# Designing a nanobody against a Picosynechococcus nucleotidyltransferase domain

The target was a polymerase beta nucleotidyltransferase domain-containing protein from Picosynechococcus sp. PCC 7003, possibly just one domain of it: MGSSQADTDYFAYWQREKQRRAAIAQQLQQQARAMLPELVSILVTQFQVTRIILFGSLVRGNFDEQSDLDLAVAGLAPQDFFRAYAMVNDHSPFPVDLKPLEAVDDSFRAKVERMGECLYESNHTSGDRRDYH

The starting binder was a 120-residue nanobody (VHH): EVQLVESGGGLVQPGGSLRLSCAASGFTISSAYMAWFRQAPGKEREFVAESKIDGGTEYGASVVGRFTMSRDDSKNTVYLQMNSLRAEDTAVYYCAALVIRASGSYPYYWGQGTLVTVSS

The site centred on a helical stretch of the target bearing Pro78, Gln79, Phe81, Phe82, Tyr85 and Ala86, with Pro100, Glu102 and Ala103 nearby. The binder met it with all three CDR loops and part of its framework. Numbering runs sequentially along each chain, without an antibody scheme.

All structures and outcomes here were predicted by a model, and binding was never measured. Each round applied several swaps to the template, meaning the best design so far, and was judged against it.

## CDR3 and the edge of the site

Round 1 made G104T/Y106R in the binder. Gly104 had no steady contact, while Tyr106 lay against target Pro78, Glu102 and Ala103. The variant was predicted to bind far worse. The binder shifted: Thr104 formed a backbone hydrogen bond with target Asp105, Arg106 only grazed target Lys99, and binder Lys52 lost its hydrogen bond to target Gln79. Arginine probably replaced the ring's flat packing surface poorly.

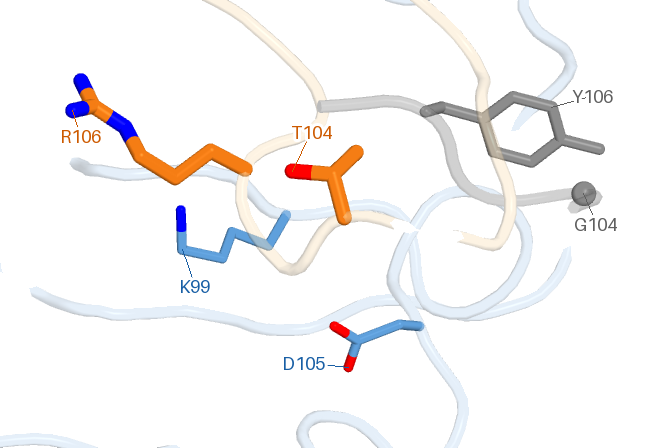
G104T/Y106R near target Lys99 and Asp105, with old side chains in gray, new ones in orange and target residues in blue. Throughout, dashed lines are the polar contacts of just the one model drawn; the description keeps to bonds found in a majority of the models.

Round 2 tried Y33N/D54S/Y108D. Binder Tyr33 had covered target Pro78, Gln79 and Phe82, and Asp54 had no lasting partner. Tyr108 had rested on target Phe81 and Pro100 and hydrogen-bonded to target Asp97 and the backbone of target Leu98. The swaps were predicted to be severely damaging. The model could not place the binder reliably, perhaps because aromatic surface was lost and an acid was introduced near target Asp97.

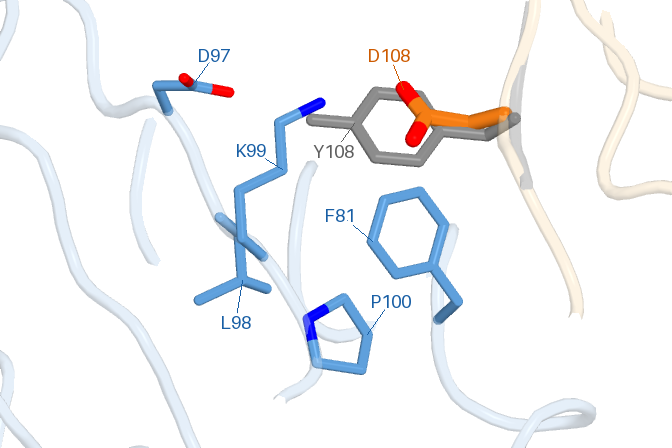
Y108D beside target Phe81, Asp97 and Pro100.

Round 3 changed the same two tyrosines in Y33T/A35F/Y108W, along with binder Ala35, which sat against target Phe82. By the model, this design was much less likely to bind. No dependable pose emerged. A phenylalanine may not have fitted where a methyl group met Phe82, though either tyrosine swap could also have been responsible.

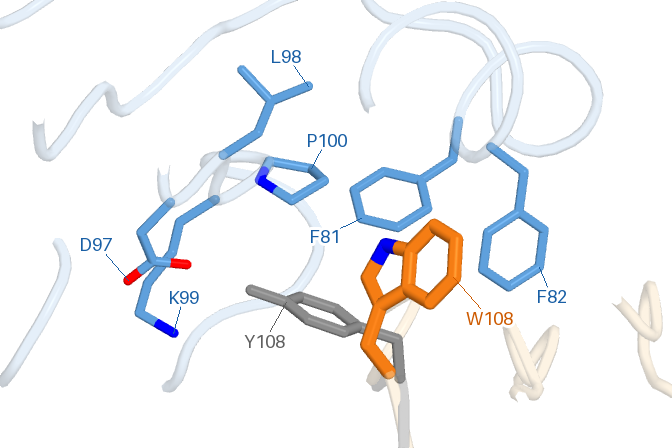
Y108W with target Phe81, Phe82, Asp97 and Pro100.

## The surface from Pro78 to Pro100

In round 4, Y33M/K52R/L98Y replaced the binder's Tyr33, on target Pro78, Gln79 and Phe82; Lys52, hydrogen-bonded to the Gln79 backbone; and Leu98, on Pro78, Phe81 and Phe82. Predicted binding was worse. Met33 no longer reached Gln79, and Arg52 merely brushed it. Tyr98 kept the leucine's partners, but binder Tyr106 lost target Glu102 and binder Tyr108 lost its bond to the target backbone. The larger ring may have displaced its CDR3 neighbours.

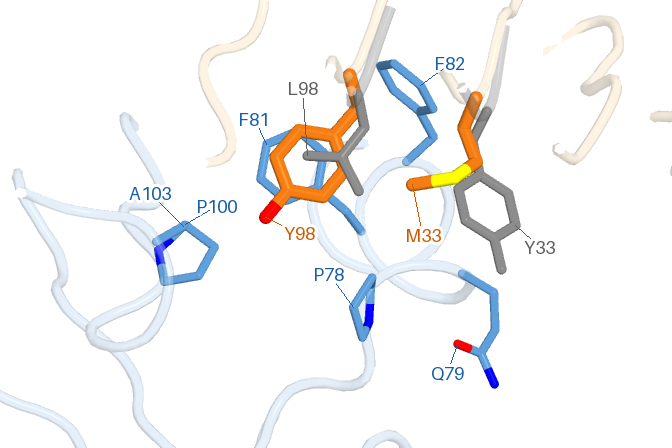
Y33M/L98Y around target Pro78, Gln79, Phe81 and Phe82.

Round 5 paired E58Q/Y108W. Binder Glu58 had no steady contact, whereas Tyr108 bridged target Phe81 and the region from Asp97 to Pro100. The pair was predicted to be highly damaging, and the binder's position became uncertain. Since Glu58 touched so little, the bulky tryptophan was the likelier cause, although it was never tested alone.

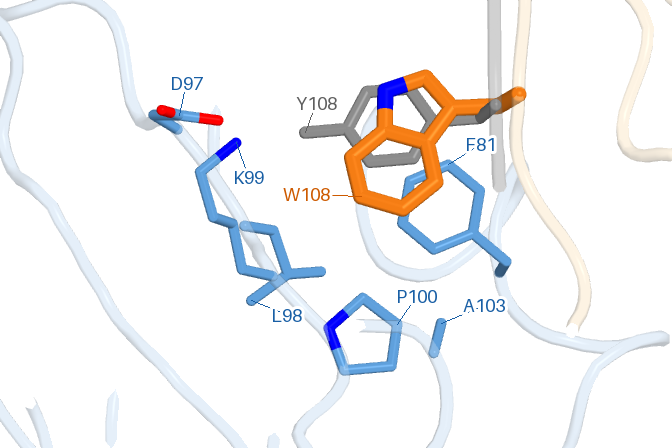
Y108W beside target Phe81, Asp97, Leu98 and Pro100.

Round 6 used K52Y/L98A, again changing the binder lysine that bonded to target Gln79 and the leucine spanning target Pro78, Phe81 and Phe82. The result was less likely to bind, by the model. Tyr52 leaned on Gln79 without the hydrogen bond, and Ala98 reached only Phe82. Binder Tyr33 also lost Phe82, and binder Tyr108 its bond to target Asp97. Alanine was probably too small to fill the space.

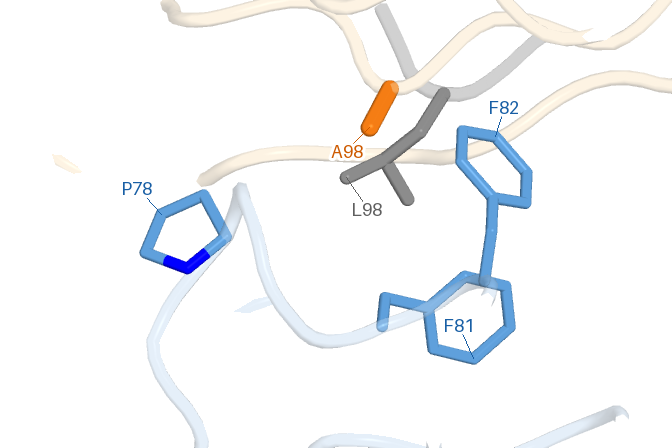
L98A facing target Pro78, Phe81 and Phe82.

Round 7 introduced L98V/Y108T. Both old binder residues had touched target Phe81, with Leu98 also reaching Pro78 and Phe82, and Tyr108 supplying hydrogen bonds and a contact with Pro100. This design was predicted to bind better and became the template. Val98 kept all the leucine's partners, while Thr108 retained only Phe81, so the tyrosine's hydrogen bonds were dispensable in this combination. The compact, branched side chains may have let CDR3 settle more comfortably, but neither could be credited separately.

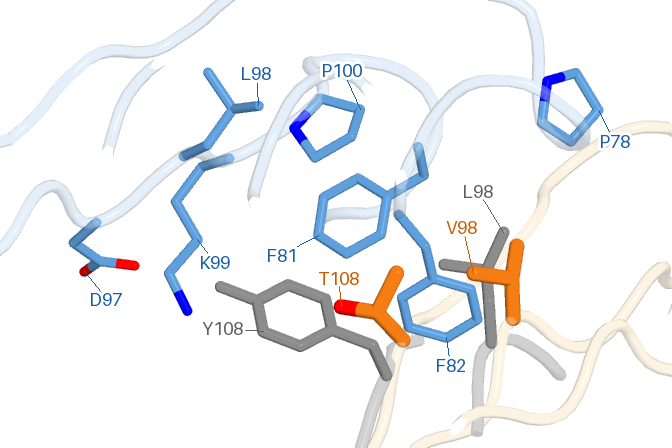
L98V/Y108T with target Pro78, Phe81, Phe82, Asp97 and Pro100.

## CDR3 along the target helix and adjoining loops

Round 8 made E58D/Y106F. In the new template, binder Glu58 grazed target Arg83. Tyr106 hydrogen-bonded to the backbone of target Leu76 and nestled against Pro78, Pro100, Glu102 and Ala103. The model made this variant far less likely to bind. It adopted a different pose, with Phe106 against target Gln19, Ala22, Ala23 and Gln26, and Asp58 without a steady partner. Phenylalanine lacks tyrosine's hydroxyl, which suggested that this group had helped locate the loop.

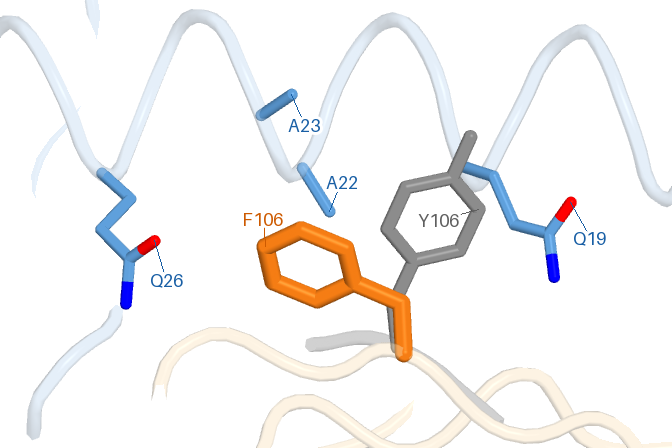
Y106F with target Gln19, Ala22, Ala23 and Gln26.

Round 9 altered CDR3 with A96S/V98P/I100S. Binder Ala96 had touched target Phe82, Val98 had spanned Pro78, Phe81 and Phe82, and Ile100 had met Pro78. Much worse binding was predicted, with no trustworthy placement. Serines would offer little to this nonpolar surface, and proline could have distorted the loop's backbone.

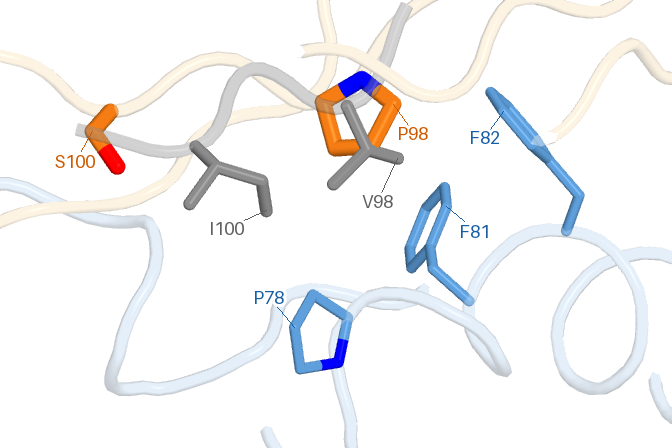
V98P/I100S near target Pro78, Phe81 and Phe82.

Round 10 returned to those binder positions, lining target Pro78, Phe81 and Phe82, with A96N/V98T/I100P. These swaps too were predicted to be strongly damaging, and the model settled on no convincing complex. Threonine resembles valine in shape but exchanges a methyl for a hydroxyl. Burying it and an asparagine against aromatic rings was probably costly, and the proline may have added strain.

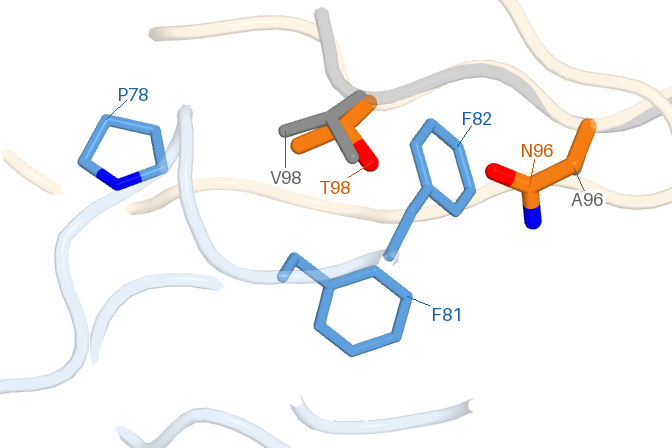
A96N/V98T facing target Pro78, Phe81 and Phe82.

Round 11 tested A35P/A97Y/Y106L. Binder Ala35 had rested on target Phe82, Ala97 had barely reached it, and Tyr106 had occupied its niche between target Leu76 and Ala103. The design was predicted to bind much worse. Its pose was unresolved, leaving no contacts to interpret. Proline could have disrupted the nanobody's strand, while leucine offered neither ring nor hydroxyl.

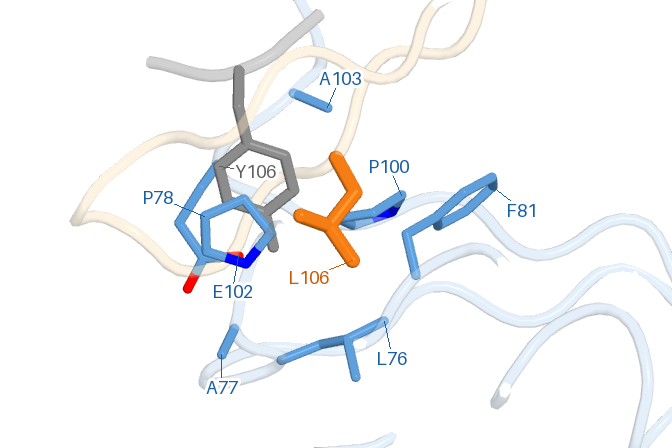
Y106L among target Leu76, Pro78, Pro100, Glu102 and Ala103.

Round 12 put A35Y/A97I/Y106R at the same binder positions, the alanines near target Phe82 and the tyrosine bonded to target Leu76. Binding became far less likely, by the model, and again no reliable pose appeared. Enlarging both alanines may have crowded the interface or the nanobody's core, and arginine had already featured in the shifted complex of round 1.

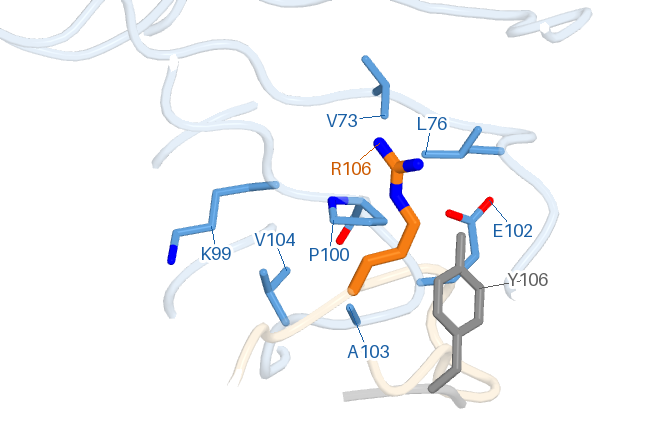
Y106R near target Leu76, Lys99, Pro100 and Glu102.

## The periphery and the Phe82 contact

Round 13 combined E58Y/S105K/P107G. Each old binder residue had made only a glancing contact: Glu58 with target Arg83, Ser105 with Glu102, and Pro107 with Ala103. The combination was predicted to be advantageous and was carried forward as the template. Tyr58 found no steady partner, Gly107 still skimmed Ala103, and Lys105 lay near the like charge of target Arg109, so their own contacts did not explain the gain. Binder Tyr106, however, acquired a backbone-to-backbone hydrogen bond with target Glu102. Exchanging rigid proline for flexible glycine may have permitted it.

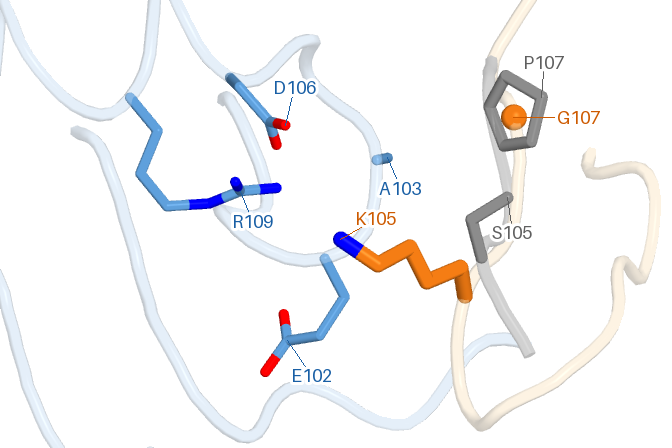
S105K/P107G near target Glu102, Ala103, Asp106 and Arg109.

Round 14 made A35F/A96I, replacing two binder alanines that both lay against target Phe82. The prediction was for far worse binding, and the binder could not be positioned with confidence. Both swaps added nonpolar bulk, so the likely problem was lack of room around the target's ring.

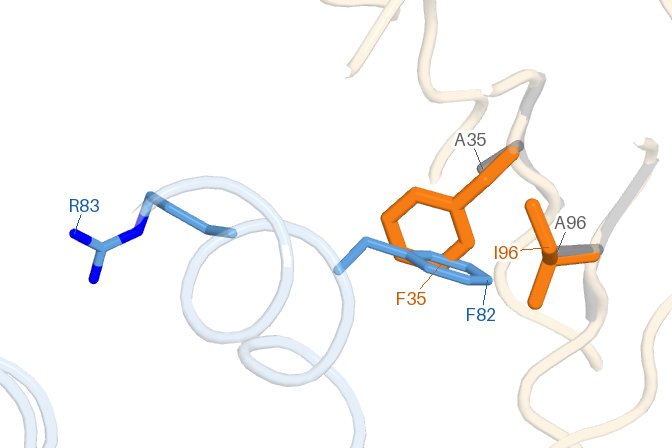
A35F/A96I beside target Phe82 and Arg83.

Round 15 tried A96D/V98T/K105S. Binder Ala96 and Val98 had flanked target Phe82, with Val98 also on Pro78 and Phe81, and Lys105 had sat near target Arg109. The set was predicted to be very damaging and yielded no credible pose. Any relief from separating the positive charges was probably outweighed by placing a carboxylate and a hydroxyl against the hydrophobic patch.

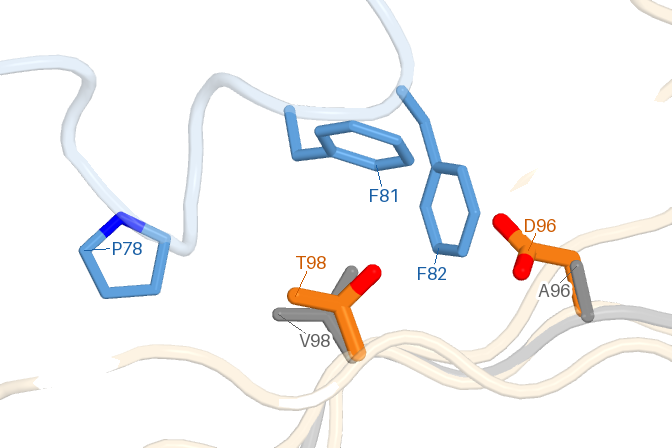
A96D/V98T facing target Pro78, Phe81 and Phe82.

## The interface as a whole

The best design came from round 13 and carried E58Y/L98V/S105K/P107G/Y108T. It had a confidently modelled interface and was predicted to bind far better than the starting nanobody.

Its sequence was: EVQLVESGGGLVQPGGSLRLSCAASGFTISSAYMAWFRQAPGKEREFVAESKIDGGTYYGASVVGRFTMSRDDSKNTVYLQMNSLRAEDTAVYYCAAVVIRASGKYGTYWGQGTLVTVSS

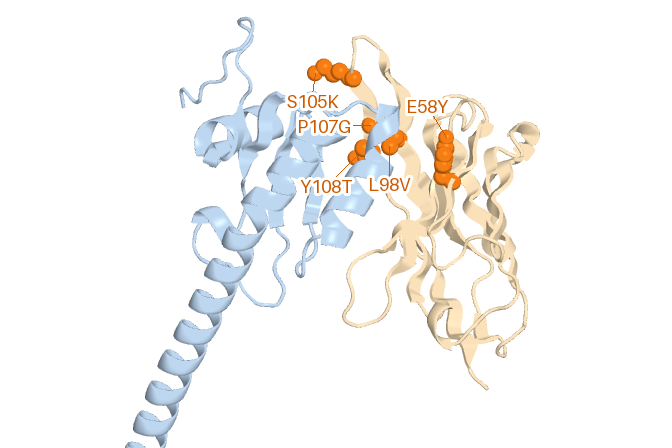
The final complex, with the target in pale blue, the binder in pale orange and side chains that differ from the start as orange spheres.

Because swaps always came in groups, the preferences at single positions remained inferences. The predictions favored a close, nonpolar fit around target Pro78, Phe81 and Phe82: small alanines at binder positions 35 and 96, valine at 98 and isoleucine at 100, with compact threonine at 108 alongside that valine. Binder Tyr33 covered the same patch, and Lys52 bonded to the backbone of target Gln79. Framework Phe37, Arg45, Phe47 and Trp110 extended the contact over target Tyr85 and Ala86, but were never varied.

At the edge of the site, the predictions favored tyrosine at binder position 106, offering both a ring and hydrogen bonds to the backbone of target Leu76 and Glu102, possibly helped by glycine at 107. They disfavored designs with bulk or proline at binder positions 35 and 96–98, polar groups at 96 and 98, tryptophan or aspartate at 108, or any of the tested replacements for Tyr33, Lys52 and Tyr106.